Tuning a minibinder against a Candida glabrata protein

The target is a protein encoded on chromosome K of the yeast Candida glabrata, strain CBS138.

Target sequence: MSGIRMSPARGSQLTEEQRQEIFEAFSLFDMNNDGYLDYHELKVAMRALGFDLSKREVLDLIDKHDNDRRRQIKYDDFFQEMGERMLKRDPVEEIKRAFQLFDKNGDKKITVQDLREVAQELGENLTMEECHAMIDEFDMDDDGAINEEEFISICMDN

The site is mostly helical, with hydrophobic side chains bordered by many acidic ones. The binder is a 63-residue minibinder with two helices.

Starting sequence: MSDSKEEIERVIIRLKIRLSEALKEFRKARKKGEDPEKRRKIARKIFLLFIKLLEMFKEILRN

Structure prediction before any mutation:
């Protein structure tokens, strides 16, 4: 319930974190800092936000907003389009898919072993004790692992 | 743009820097031993960074 004003653009329904995420994705790929993205920049910026569109879909998105025939999209239009897509996402389903990235053996739990393997994949040197400490911060049923419900709570900031 | 893989790699580099900093913060907060809300907040940040990095690596491998 982030929308305080009922008449403004849909962007007002986004959390501050979502708004910042959109800004960061745009800024990262706006290579000449002119406030516009071309086709290639837009496609990668959308991928950074988790949206994998076909070439046709990305070009249609540009054409929808391309009043000046620049073949580019400006920030305000990008913000509107990404904000609409973020509001349509089912965040619980996305978190469940992310849970599978940690749950290497499919036992519906993130164990100390799973966390250590993820850290190694990312090039980080976590000790087993540190992995235990991270899991302990969220492990409500004291089984030494994070179940899917606890993981959803972590990602949703509950 | 033939450089889209390189752009994704730049995002990964920035995220890894943030992850390294968050890990240092977590180790420091554990050493103090008296700020459980701060430790939980840092651990949450680390989990979220892990998710983002794993998704970006998945995108690199698909391309």

Nothing here is measured; all structures and effects on binding are computed. Every mutation is in the binder, and each mutant is made from and compared with the incumbent, the best design so far.

Is the E7F, F47W mutant predicted to improve on the starting design?

Result: Yes, an improvement, and it becomes the incumbent. On helix 2, Trp47 keeps the old phenylalanine's contacts with target Phe102, Leu115, Met134, Phe138 and Ile146, and adds Ile110, Ile135, Phe151 and Ile154. Its larger ring seems to fill this pocket better and also hydrogen-bonds to the target's Met134 backbone. On helix 1, Phe7 rests against target Val44, which glutamate only grazed. Either mutation could be responsible.

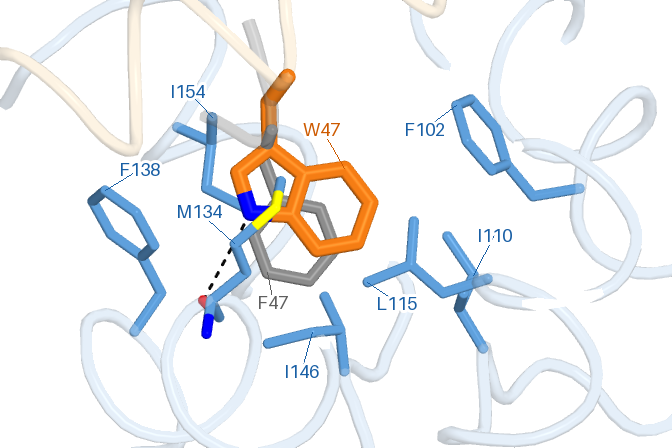
F47W among target Phe102, Leu115, Met134 and Phe138, with the old side chain gray, the new one orange and target residues blue. Dashes in these pictures mark polar contacts in a single prediction; some don't hold up in repeat predictions, and the text doesn't count them.

Will R10H, L48H, L54I and E59N let the binder engage the target more strongly?

Result: No, less strongly, the prediction says. His10 meets target Met31, His48 hydrogen-bonds to the target's Cys155 backbone, and Ile54 adds target Leu122, while Asn59 stays peripheral. These gains do not explain the decline, though binder Arg30 loses its salt bridge to target Glu129.

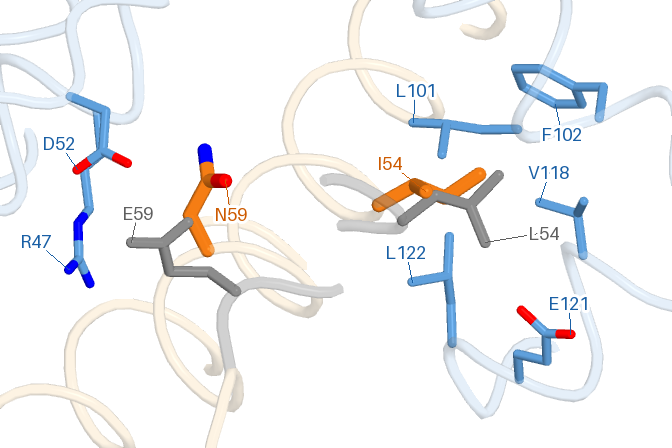
L54I and E59N with target Arg47, Leu101, Phe102, Val118 and Leu122.

Does predicted binding rise after D3G, V11K and F57K?

Result: Yes, it rises, and this mutant takes over. Val11 lay against target Phe29, whereas Lys11 sits loosely near target Glu17 and Glu21. Lys57 trades contact with target Leu122 for a hydrogen bond to the Glu121 backbone, and Gly3 makes little contact. Binder Phe7 moves onto target Glu24 and Ala25. Added positive charge may suit this acidic surface, but no mutation is isolated.

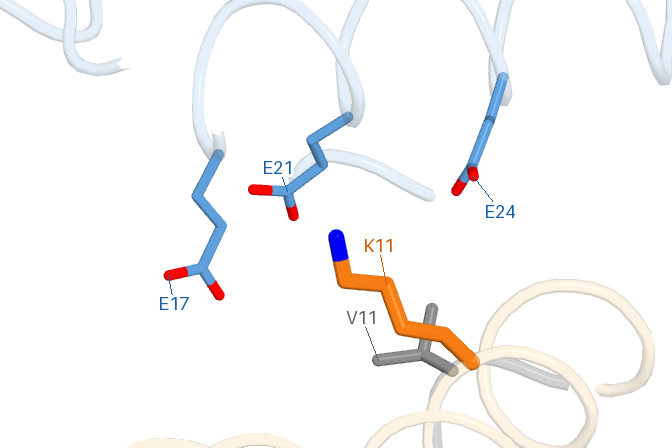
V11K near target Glu17, Glu21 and Glu24, with the old binder laid onto the new pose.

Do R27N, R39K, I46F and F50W make the modelled association less stable?

Result: Yes, less stable. The arginines' salt bridges to target Glu130 and Glu137 disappear, although Asn27 still hydrogen-bonds to Glu130. Phe46 adds target Leu126, but Trp50 loses target Leu122 and Met134. Lost charge pairing or crowding by larger rings could account for the result.

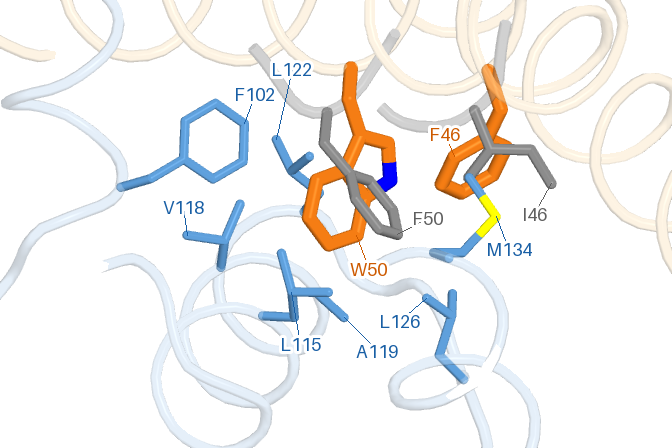
F50W and I46F with target Phe102, Leu115, Leu122, Leu126 and Met134.

Is the L23N, E59Y, N63K mutant expected to beat the incumbent?

Result: No, a step backward. Leu23 lay across target Glu124 and Leu126, while Asn23 only hydrogen-bonds to Glu124. Tyr59 gains a hydrogen bond to the target's Arg47 backbone as Lys63 loses one to that residue. Giving up hydrophobic cover at position 23 is a plausible cost.

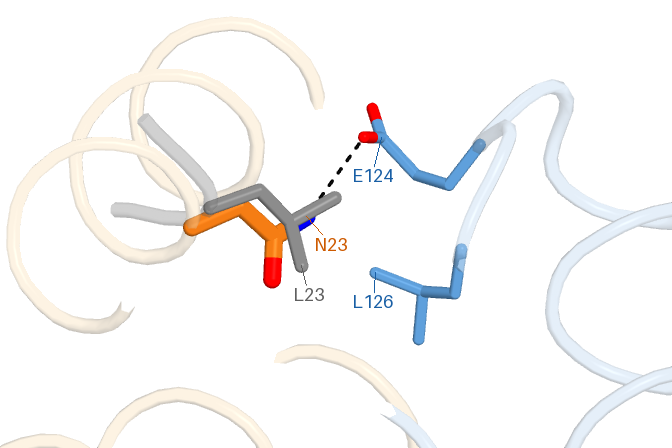
L23N beside target Glu124 and Leu126.

Will R44Y, W47L, F50A and L54F strengthen predicted engagement?

Result: No, it is far weaker, and the binder cannot be placed with confidence. In the incumbent, Arg44 pairs with target Asp157, while Trp47, Phe50 and Leu54 surround target Phe102. Shrinking both aromatic residues probably empties the core, though the other mutations may contribute.

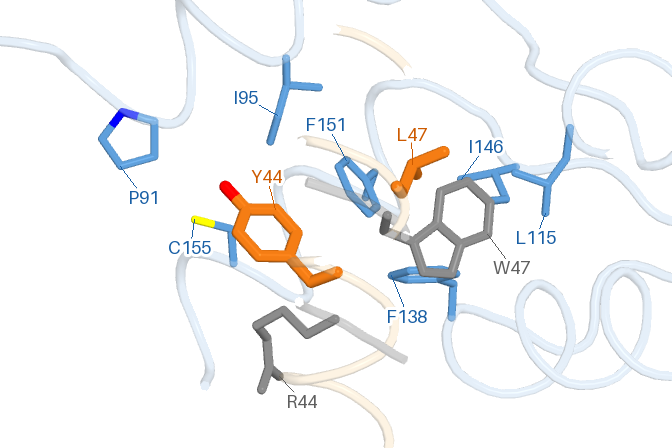
W47L and R44Y with target Leu115, Phe138, Ile146 and Phe151.

Does computed binding rise after L23M and R39Y?

Result: No, it stays flat, and the incumbent remains. Met23 covers target Glu124 and Leu126 as leucine did. Tyr39 touches target Glu137 without arginine's salt bridge, suggesting that this charge pair is dispensable.

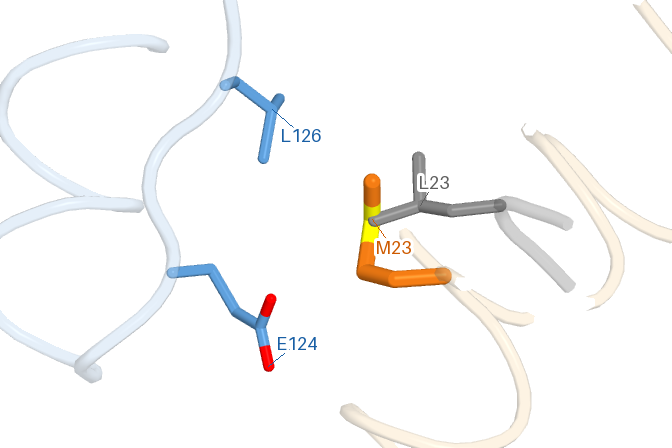
L23M beside target Glu124 and Leu126.

Are F26M and A43F predicted to destabilize the association?

Result: No, stability is about the same. Met26 leaves target Ala133 and Met134 for Glu130, while the larger Phe43 reaches the vacated pair. One change may offset the other, and neither is kept.

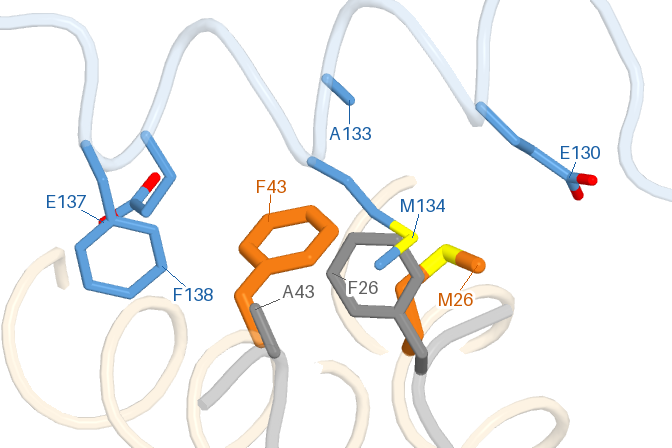
A43F and F26M with target Glu130, Ala133, Met134, Glu137 and Phe138.

Is the F26W, I51A, E55L, K58E mutant a predicted improvement?

Result: Yes, and it is the new incumbent. Trp26 extends the ring's reach from target Ala133 and Met134 to Glu130. Ala51 largely withdraws from target Phe102 and Phe151, while Leu55 settles against target Glu94, Arg97 and Ala98, where glutamate made little contact. Reversing the charge at 58 creates a salt bridge to target Arg97. Better packing and charge matching are plausible causes, but the credit belongs to the set.

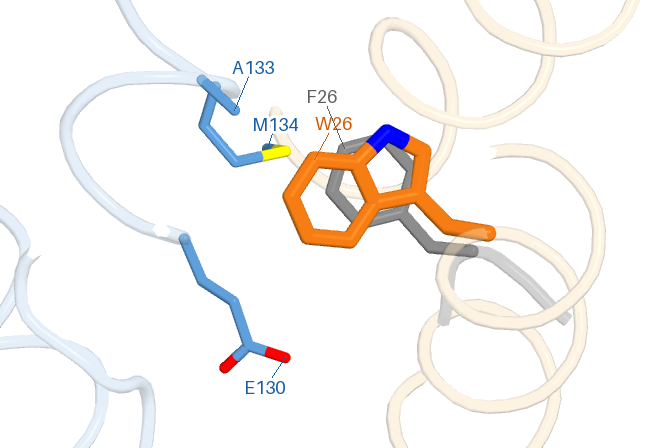
F26W against target Glu130, Ala133 and Met134.

Will F7A and S20R give a stronger modelled grip on the target?

Result: No, about as strong. Ala7 gives up the ring's contacts with target Glu24, Ala25, Leu28 and Ala48 and meets Phe29 instead. Arg20 forms a salt bridge to target Glu124 that serine could not. Either these effects cancel or neither matters much.

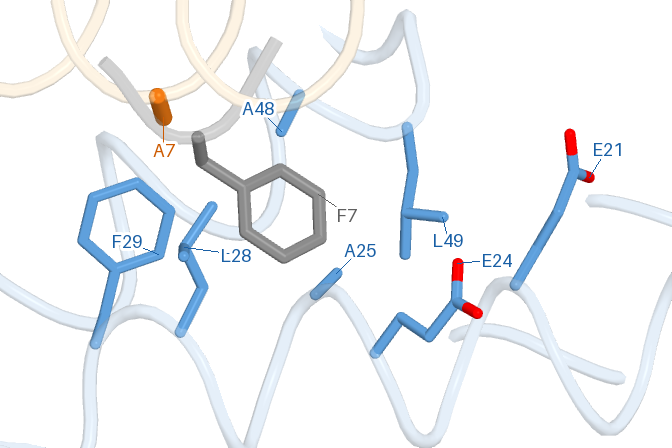
F7A with target Glu24, Ala25, Leu28, Phe29 and Ala48.

Is binding expected to rise after M1D and L19E?

Result: No, it stays level. At the binder's tip, Asp1 swaps contact with target Val44 for a salt bridge to Arg47. Glu19 brings a like charge near target Glu124, but binder Lys16 now pairs with that glutamate, perhaps easing the repulsion.

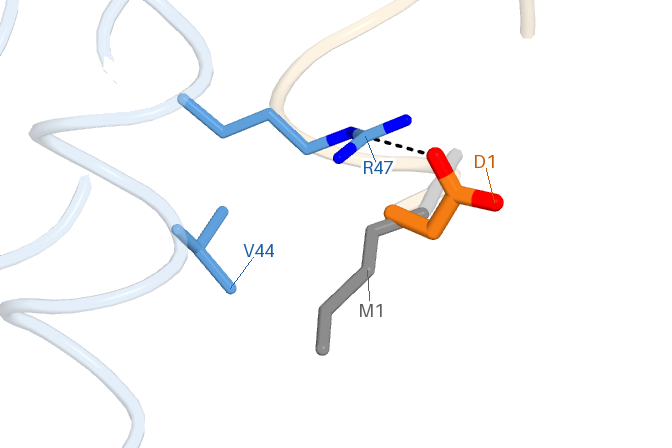
M1D near target Val44 and Arg47.

Do F7M, K11L and L48E make the predicted complex less stable?

Result: No, there is little change. Met7 shifts to target Phe29 and Val44, and Leu11 exchanges a salt bridge with target Glu21 for contact with Leu28 and Ala48. Glu48 leaves target Cys155 and lies near the acidic Glu17 and Asp157. Helix 1 seems able to sit in more than one way.

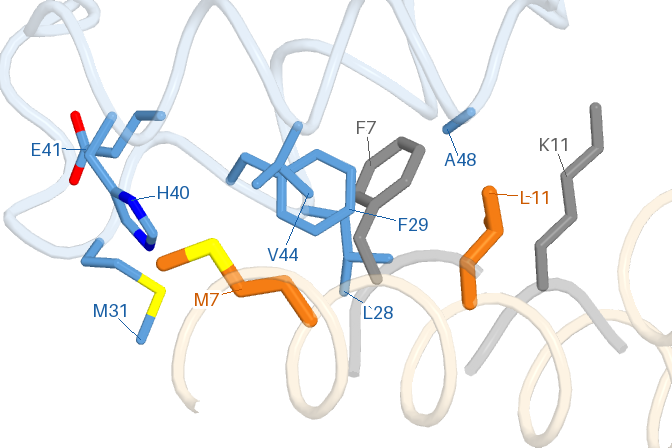
F7M and K11L with target Leu28, Phe29, Val44 and Ala48.

Is the F7I, I8M, L19R, A51P mutant predicted to outdo the incumbent?

Result: No, a large step backward. Ile7 retains only target Leu28, Met8 has no lasting partner, and binder Lys11 loses its salt bridge to target Glu21. Arg19 pairs with target Glu124, and Pro51 touches target Phe102 and Phe151. Contacts alone hardly explain so large a drop. Proline lacks the backbone NH that a helix needs, so strain in helix 2 is a reasonable suspect.

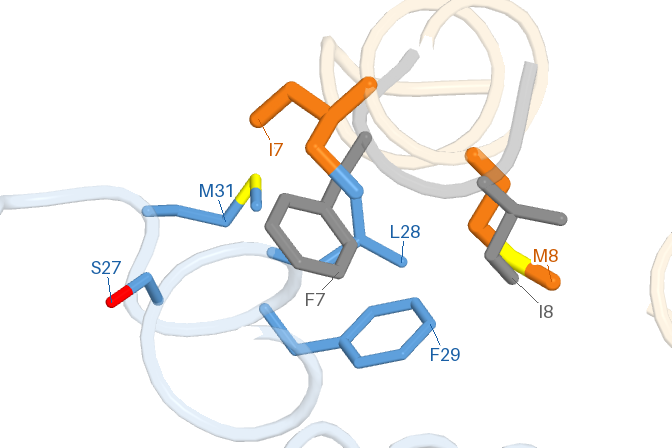
F7I and I8M near target Ser27, Leu28, Phe29 and Met31, with the old binder laid onto the new pose.

Will R39I and L48Q let the binder hold on more strongly?

Result: No, about as strongly in the prediction. Ile39 loses the salt bridge to target Glu137, which binder Arg40 takes over. Gln48 keeps leucine's contact with target Cys155 and adds hydrogen bonds to the Ile154 and Asp157 backbones, with no net benefit.

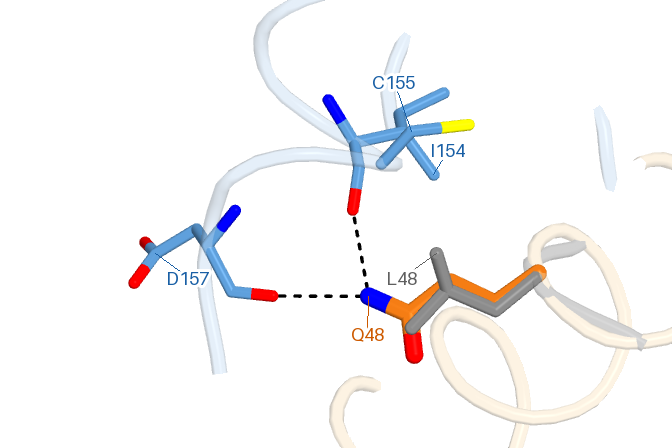
L48Q beside target Ile154, Cys155 and Asp157.

Does modelled binding rise after M1S, L23I and F50M?

Result: No, it holds steady. Ser1 loosens contact with target Val44, and Ile23 preserves leucine's partners. Met50 keeps target Phe102, Leu115, Val118, Ala119 and Leu122, losing only Leu126. A flexible hydrophobic chain can apparently replace this ring.

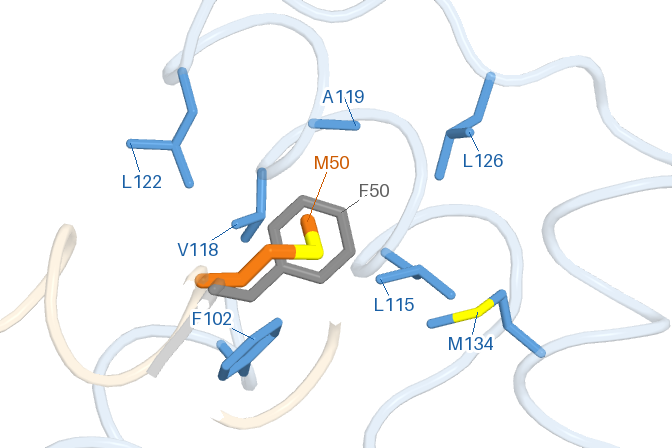
F50M among target Phe102, Leu115, Val118, Ala119 and Leu122.

Are S20A, R30Q and R44K expected to weaken the association?

Result: No, it is about as stable. Positions 20 and 30 make only glancing contact before and after. Lys44 stays against target Phe138 and replaces arginine's hydrogen bond to the Ile154 backbone with a salt bridge to Asp157, so either long basic residue seems to serve.

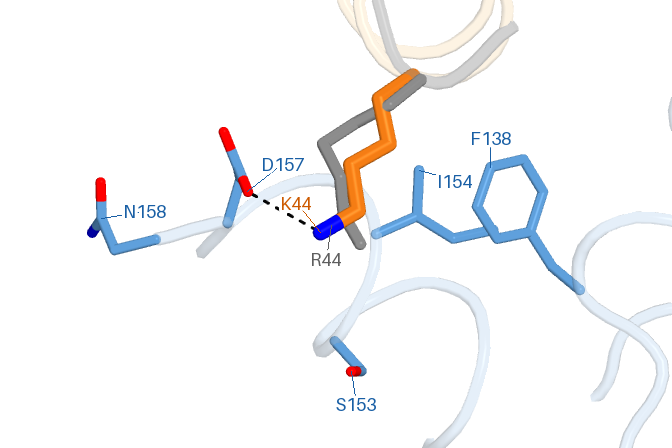
R44K with target Phe138, Ile154 and Asp157.

Is the S4E, R39I, L48Q, F50M mutant predicted to be better than the incumbent?

Result: No, roughly equal. Glu4 keeps serine's contacts and adds a salt bridge to target Arg47. Ile39, Gln48 and Met50 behave as they did earlier, and combining these tolerated mutations brings no gain.

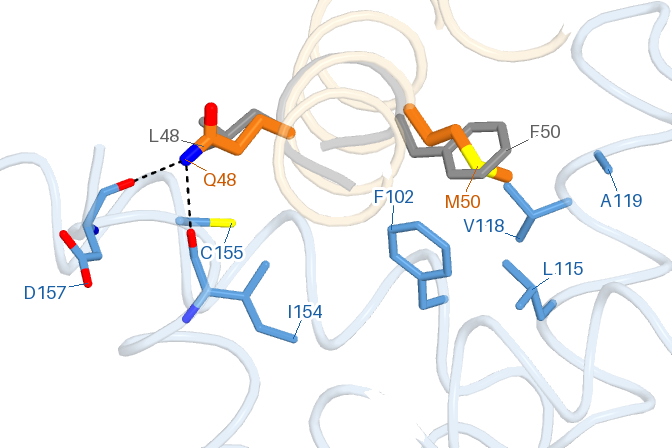
F50M and L48Q with target Phe102, Leu115, Ile154, Cys155 and Asp157.

Will L48Q and M56N make the binder engage more strongly?

Result: Yes, more strongly by prediction, and both are kept. Gln48 again touches target Cys155 and hydrogen-bonds to the Ile154 backbone, and binder Phe7 gains target Leu49. Position 56 has no stable target contact as either residue. Since L48Q gave no gain in other company, M56N may act indirectly, but the contacts do not show how.

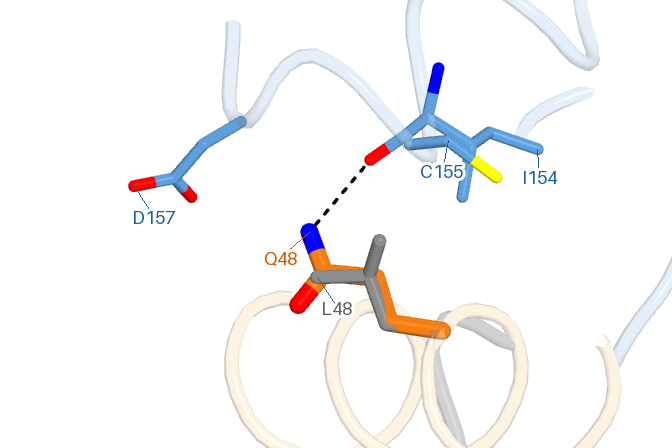
L48Q next to target Ile154, Cys155 and Asp157.

This last mutant is the best overall and is predicted to bind far better than the start, with a confidently modelled interface. It carries D3G, E7F, V11K, F26W, F47W, L48Q, I51A, E55L, M56N, F57K and K58E.

Final sequence: MSGSKEFIERKIIRLKIRLSEALKEWRKARKKGEDPEKRRKIARKIWQLFAKLLLNKEEILRN

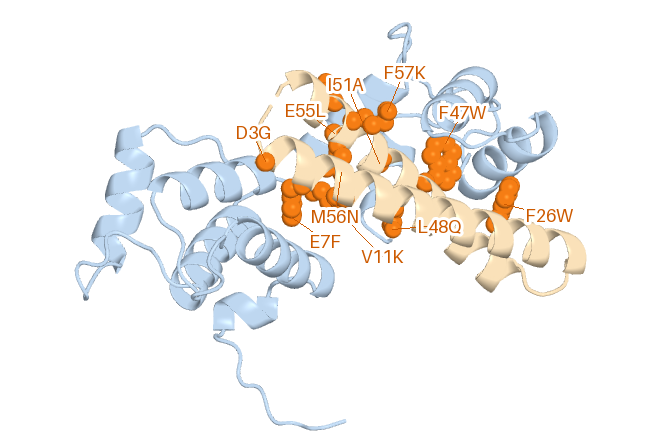
The final complex, with the target pale blue, the binder pale orange and side chains that differ from the start as orange spheres.

The predictions favor a hydrophobic face on helix 2, with tryptophan at 47 in the pocket around target Phe102, Met134 and Phe138, phenylalanine or methionine at 50, and leucine at 54. On helix 1, they favor leucine, isoleucine or methionine at 23 against target Leu126, and accommodate tryptophan at 26 over target Met134.

Around that core, the favored design matches charges: binder Lys11, Arg14, Arg18 and Arg27 face target glutamates, while binder Glu58, next to Leu55, pairs with target Arg97. Position 44 accepts arginine or lysine, and glutamine at 48 reaches the target's backbone. Positions 7 and 39 tolerate variety, and an extra peripheral salt bridge is no guarantee of a gain. The changes to avoid, all seen only in combination with others, are shrinking 47 and 50 together, proline at 51, asparagine at 23, and larger rings at both 46 and 50.